Mutating a minibinder against a PF11950 family protein

The target is a PF11950 family protein from Bacteroidota.

Target sequence: MEQKKGQEIKIELTPEVAGGHYSNFAVITHGPSEFYFDFIALAPNMPQAKVQSRVIMTPENAKNLMNALMENVQRYEAMFGEIKPKTPRNNPANGGNNQGEIPNPFMFGGNA

Starting binder: MSYAEIAEEFKEEFKKAGFPEVFVSFNPDGTIVRVLVVASESDRDKIKMVVIEFLAKYPGISIANVSIFKTLEEMERFIRENQ

Folding the sequences together gives this model.
């Protein structure tokens, strides 16, 4: 049976993928034509780690993902405060960031 | 204890695994480790296992950014141009 013509794409989230994979580590590598993202979950009591998911992208798509992730993280921080770095930097000056109350109703990007 | 000391330990693990030409550094908060290593394509899985085993010891590291070079000259050039 023929699949759809290439002009209409249907997206399915299968049961085996719907649960997702928790990841607290990633190994990023590339070759000339692709990027590999190996996502790993390590638990403190596990002597071995297993790659839970490998995602392979073209270099163009990897770069687009990087930019989109950066923007998403920036919006997250605008809504919920800075994601705390692991090492202290110049911490005392964080008081100016105290306006996390903007009720995002999406606030519509209306902030001020 | 310091990221420099952890990086040296990491380099020793690569040396033990047969990859003595390696550079390891951390971003400022220690969550991303950069690994530059001279090896062949066929060694990719072995290199990955060294990285994964080391990350299990240091749970503060969440991302390993690994680049494999065919020659020391190529790796050294990359380091000079991207310092």

All structures and changes in binding here come from computation, not experiment.

The first design mutates binder lysine 48 to glutamine, in helix 2. The starting binder has no reliable placement on the target, so the lysine's contacts are unknown. The prediction comes out level. The glutamine version cannot be placed reliably either, and the start remains the baseline.

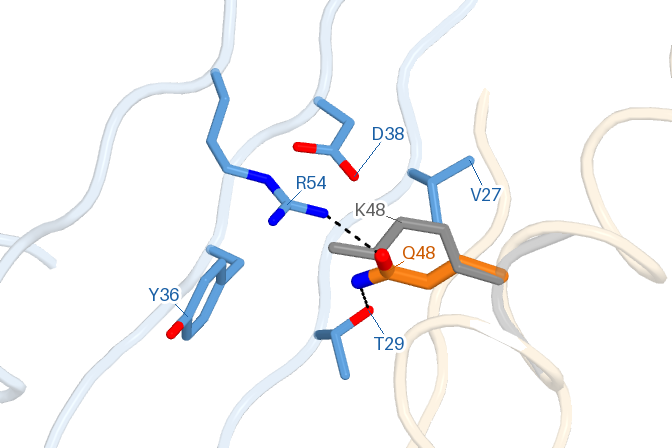
Lysine 48 (gray, overlaid on the new pose) to glutamine (orange), with target Val27, Thr29, Tyr36, Asp38 and Arg54 in blue. Throughout, dashed lines are the polar contacts of just the one model drawn; the text follows the consensus of the predictions, so the two can differ.

Next is leucine 55 to valine, another helix 2 residue whose contacts are unknown. This design comes out ahead in the prediction and becomes the baseline. The binder now has a credible pose, with Val55 against target Phe25. A shorter hydrophobic side chain may let the helix settle beside that ring.

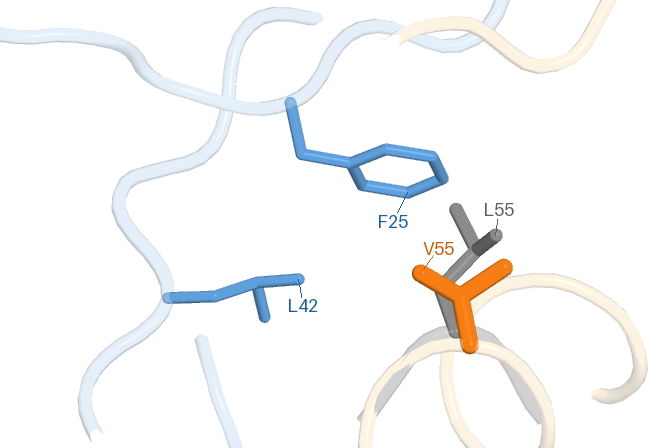
Leucine 55 to valine, overlaid, with target Phe25 and Leu42.

In helix 1, tyrosine 3 to arginine replaces a ring that rests on target Asn91. Predicted binding is about the same, so the tyrosine stays. The pose shifts and the arginine finds no lasting partner, which suggests that the Asn91 contact matters little.

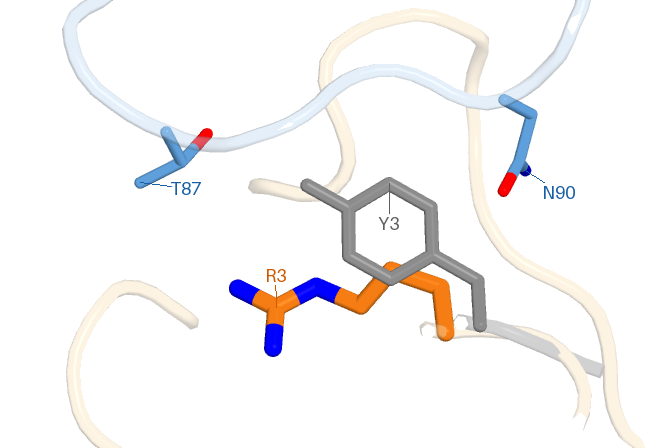
Tyrosine 3 to arginine, overlaid, with target Thr87 and Asn90.

Proline 28 to tyrosine, in a binder loop, comes with asparagine 82 to phenylalanine, in helix 3. Neither original residue consistently touches the target. The pair ties with the baseline and is dropped. Although the pose moves, neither new ring engages the target.

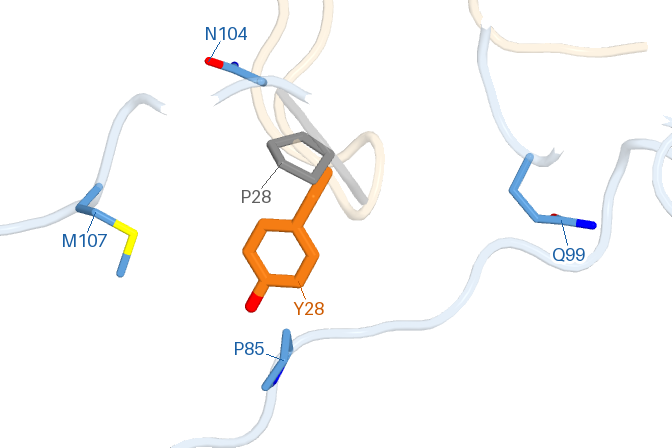
Proline 28 to tyrosine, with target Pro85, Gln99, Asn104 and Met107.

Helix 2 then takes glutamate 41 to glutamine and phenylalanine 54 to valine. Glu41 lies against target Pro32, while Phe54 has no stable contact. The prediction puts this design ahead, and both mutations carry forward. Gln41 still meets Pro32, but in the shifted pose binder Arg44 hydrogen bonds to target Tyr36 and binder Lys48 packs against target Val27. The gain may come from reseating the helix, though neither mutation can be credited alone.

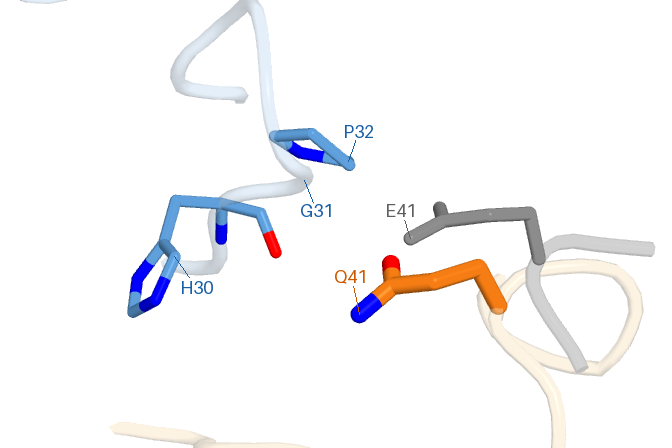
Glutamate 41 to glutamine, with target His30, Gly31 and Pro32.

Arginine 34 to glutamine changes a residue on binder strand 2 with no regular target partner. It comes out even and is not kept. The glutamine reaches target Phe106 in an altered pose, apparently to little benefit.

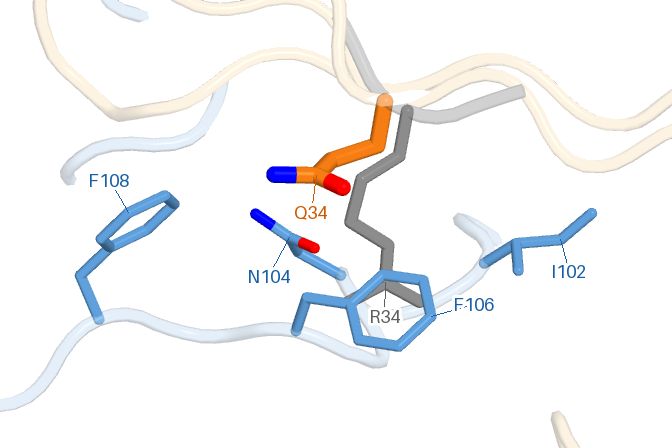
Arginine 34 to glutamine, with target Ile102, Asn104, Phe106 and Phe108.

Another design combines serine 25 to valine, in strand 1, with alanine 64 to isoleucine, in strand 3. Binder Ser25 makes no lasting contact, but Ala64 nestles against target Phe25 and Val27 and forms backbone hydrogen bonds with target Ala26 and Ile28. The result falls far behind in the prediction, and no reliable pose remains. Isoleucine is probably too bulky to let the strands pair, although the mutation at 25 could also contribute.

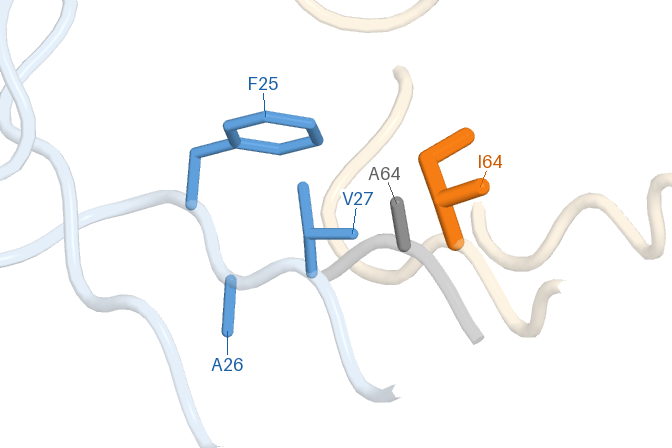
Alanine 64 to isoleucine, with target Phe25, Ala26 and Val27.

Lysine 48 to valine returns to helix 2. In the baseline, the lysine lies across target Val27, Thr29 and Asp38, forming a salt bridge with Asp38 but sitting near the like charge of target Arg54. Valine comes out ahead and joins the baseline. The pose adjusts, and only the Val27 contact remains at this position. Compact hydrophobic packing seems to suit the site better than a salt bridge offset by repulsion. Removing the charge may not be enough, since glutamine makes no difference, albeit in the poorly placed starting binder.

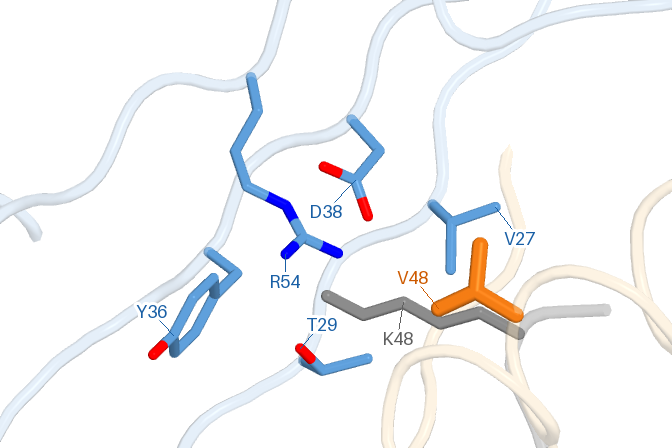
Lysine 48 to valine, with target Val27, Thr29, Tyr36, Asp38 and Arg54.

Methionine 1 to serine alters the binder's N terminus, which has no steady hold on the target. The prediction hardly changes, and the baseline stands. In a shifted pose the serine only grazes target Asn90, probably too lightly to matter.

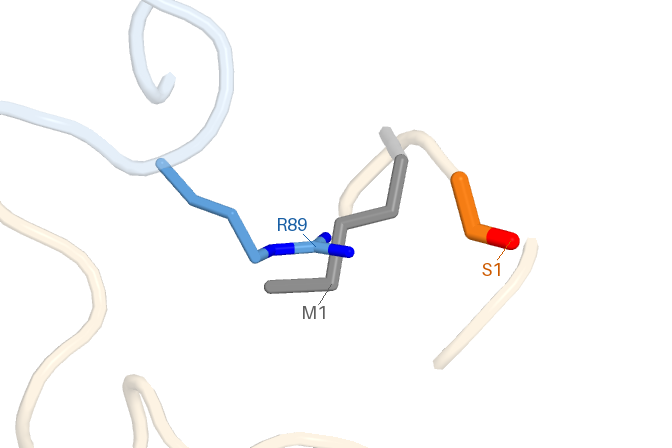
Methionine 1 to serine, overlaid, with target Arg89.

With isoleucine 52 to tryptophan, the helix 2 residue being replaced packs against target Ile40. This design lands far behind the baseline. The tryptophan touches target Ile40, Leu42 and Ala49, and the pose changes. Its large ring likely displaces the helix, so reaching more of the target need not mean a better fit.

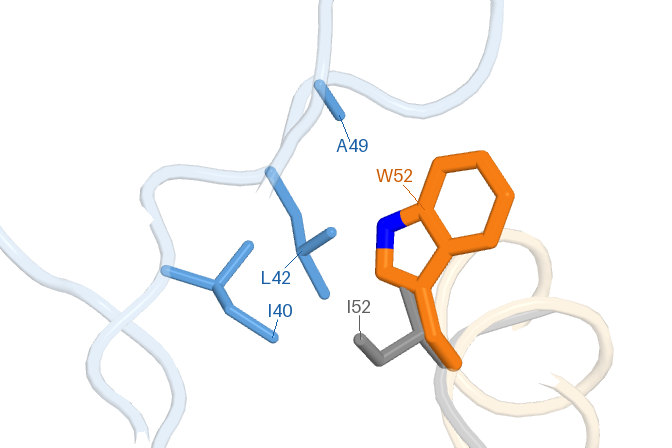
Isoleucine 52 to tryptophan, overlaid, with target Ile40, Leu42 and Ala49.

On the same helix, aspartate 45 to glutamate is paired with alanine 56 to leucine. Asp45 forms a salt bridge with target Arg54, and Ala56 brushes target Leu42. Together they come out behind in the prediction. Glutamate keeps the bridge and leucine packs against Leu42, but the binder shifts. The longer side chains may disturb its seating, though their effects cannot be separated.

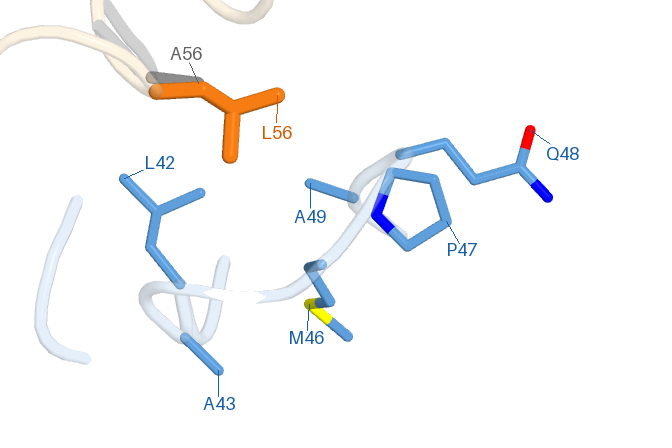
Alanine 56 to leucine, with target Leu42, Ala43, Met46, Pro47, Gln48 and Ala49.

Valine 55 to tyrosine swaps the binder residue resting on target Phe25. The prediction places it behind. Tyrosine contacts target Phe25 and Leu42 and hydrogen bonds to the backbone of target Asn24, while binder Val51 and Ile61 also gain packing against Phe25. These contacts do not explain the loss, though the ring may be costly to accommodate.

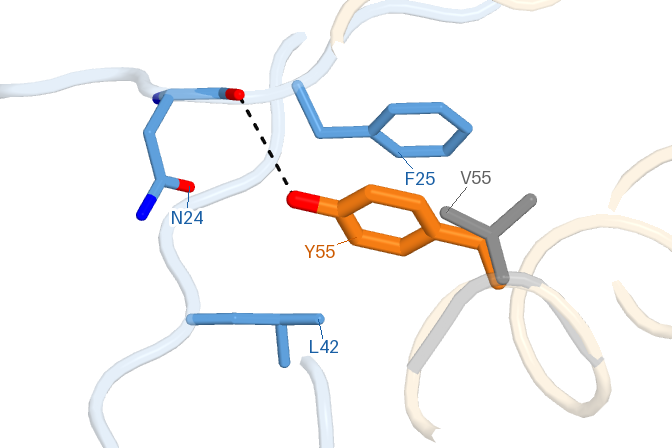
Valine 55 to tyrosine, with target Asn24, Phe25 and Leu42.

Strand 3 receives isoleucine 63 to glutamate and asparagine 65 to threonine. Ile63 lightly touches target Phe25, Ala26 and Ile28, and Asn65 just reaches Ile28. This pair comes out behind. Glu63 hydrogen bonds to the backbone of target Ala26 and Thr65 still skims Ile28, but the pose moves and binder Ser62 loses its backbone hydrogen bond with Ala26. Disrupted strand pairing is a plausible cause, and either mutation could be responsible.

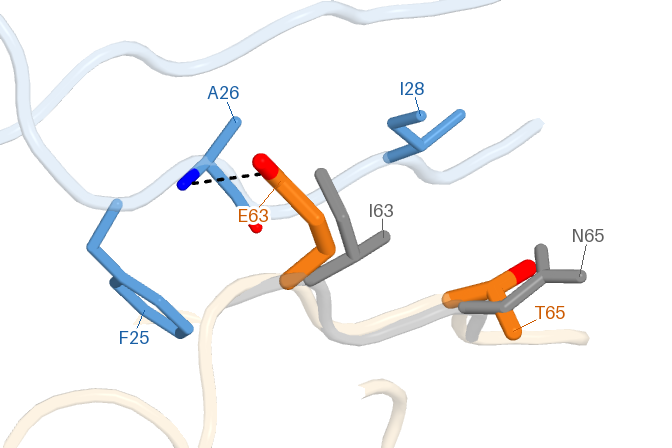
Isoleucine 63 to glutamate and asparagine 65 to threonine, overlaid, with target Phe25, Ala26 and Ile28.

Isoleucine 32 to glutamine, in strand 2, accompanies serine 67 to leucine, in strand 3. Binder Ile32 has no persistent contact, and Ser67 grazes target His30. The design runs level with the baseline and is set aside. Despite a change in pose, Gln32 stays unengaged and Leu67 only brushes His30, so both positions look peripheral.

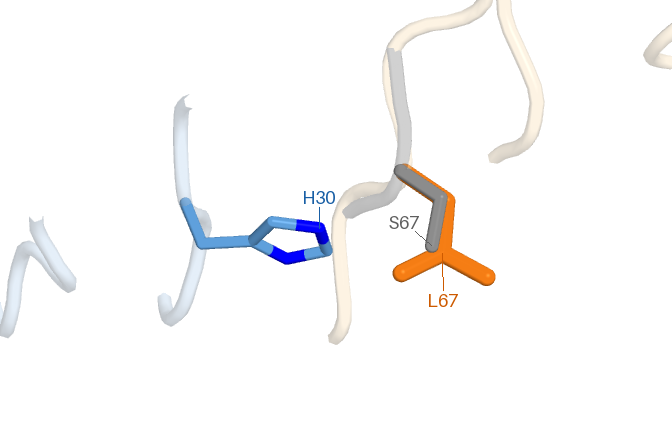
Serine 67 to leucine, overlaid, with target His30.

Valine 55 to phenylalanine again changes the helix 2 contact with target Phe25. It ends up behind in the prediction. The new ring still meets Phe25, but from a shifted pose. With leucine, tyrosine and phenylalanine all trailing valine, this site appears to prefer a small hydrophobic side chain.

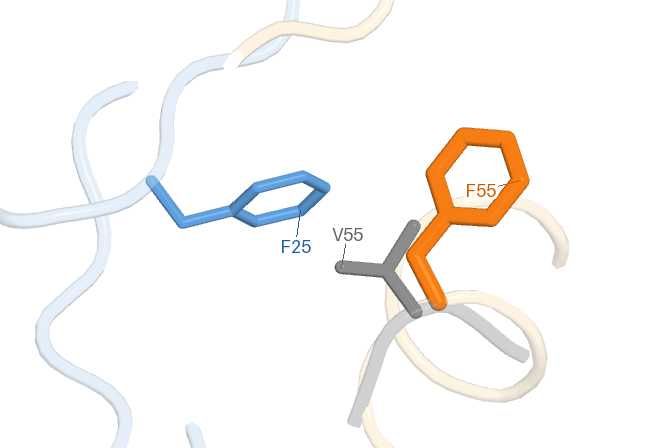
Valine 55 to phenylalanine, overlaid, with target Phe25.

Glutamine 41 to phenylalanine and aspartate 45 to leucine replace the binder's partners for target Pro32 and Arg54, respectively. The prediction leaves this design far behind. As the pose changes, Phe41 lies against target His30, Gly31 and Tyr36, while Leu45 has no stable contact. The lost salt bridge and the bulky ring could both be to blame.

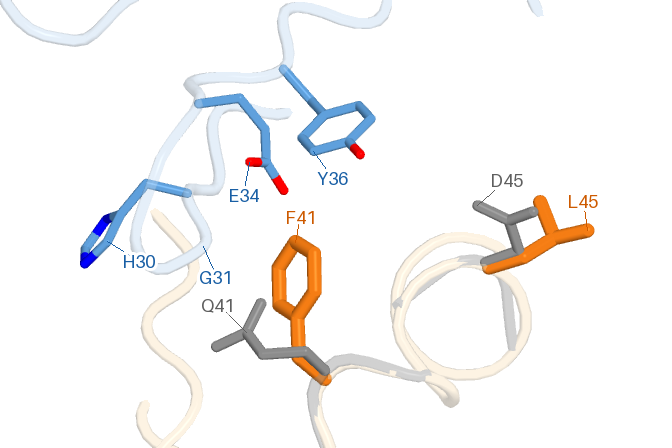
Glutamine 41 to phenylalanine and aspartate 45 to leucine, overlaid, with target His30, Gly31, Glu34 and Tyr36.

Aspartate 45 to tyrosine comes with isoleucine 61 to valine, the latter in a binder loop. Asp45 pairs with target Arg54, and Ile61 has only a glancing contact with target Phe25. The design comes out behind. Val61 packs against Phe25, but Tyr45 finds no steady partner, so the added packing may not make up for the missing salt bridge.

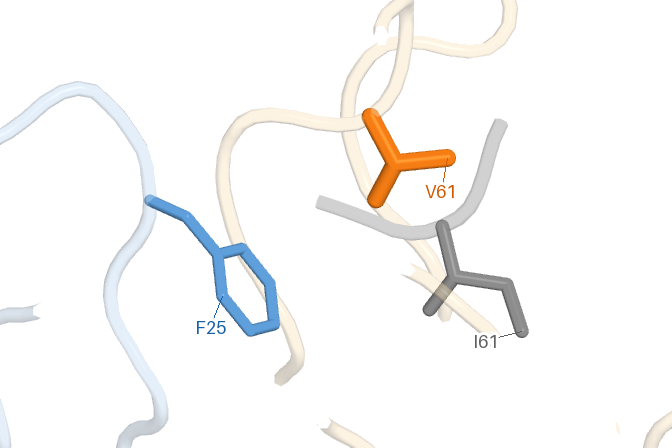
Isoleucine 61 to valine, with target Phe25.

The best design overall carries glutamate 41 to glutamine, lysine 48 to valine, phenylalanine 54 to valine and leucine 55 to valine. It comes out far ahead of the start in the prediction, with a confidently modelled interface.

Final binder: MSYAEIAEEFKEEFKKAGFPEVFVSFNPDGTIVRVLVVASQSDRDKIVMVVIEVVAKYPGISIANVSIFKTLEEMERFIRENQ

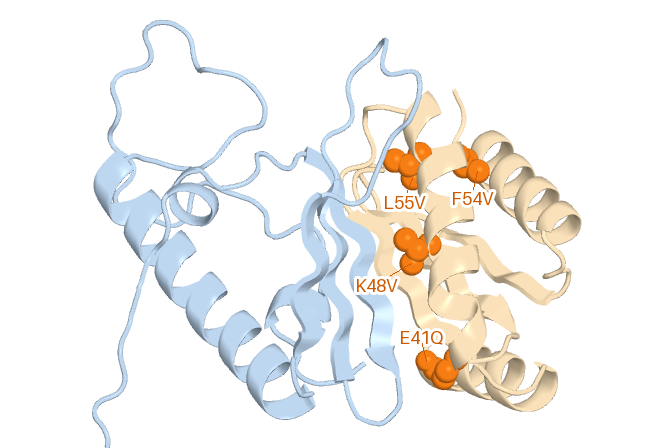
The final complex, with the target in pale blue, the binder in pale orange and the mutated side chains as orange spheres.

The predictions favor a binder that pairs with the target's strand and lays a helix against the neighboring side chains. Binder Ser62, Ala64 and Val66 supply the backbone hydrogen bonds to target Ala26 and Ile28, and Val66 also rests on target Thr29. Position 64 probably needs to stay small to fit beside target Phe25 and Val27.

On helix 2, the favored side chains are compact, branched and hydrophobic: Val48 against target Val27, Ile52 against target Ile40 and Val55 against target Phe25. The start of that helix is polar. Binder Gln41 sits on target Pro32, binder Arg44 forms a salt bridge with target Glu34 and a hydrogen bond with target Tyr36, and binder Asp45 pairs with target Arg54. Every design that replaces Asp45 falls behind, though each includes a second mutation.

The predictions argue against aromatic rings at binder positions 52 and 55, lysine at 48, and changes that disturb the strand pairing. Mutations confined to the periphery make little difference, and extra contacts from larger side chains are no guarantee of better predicted binding.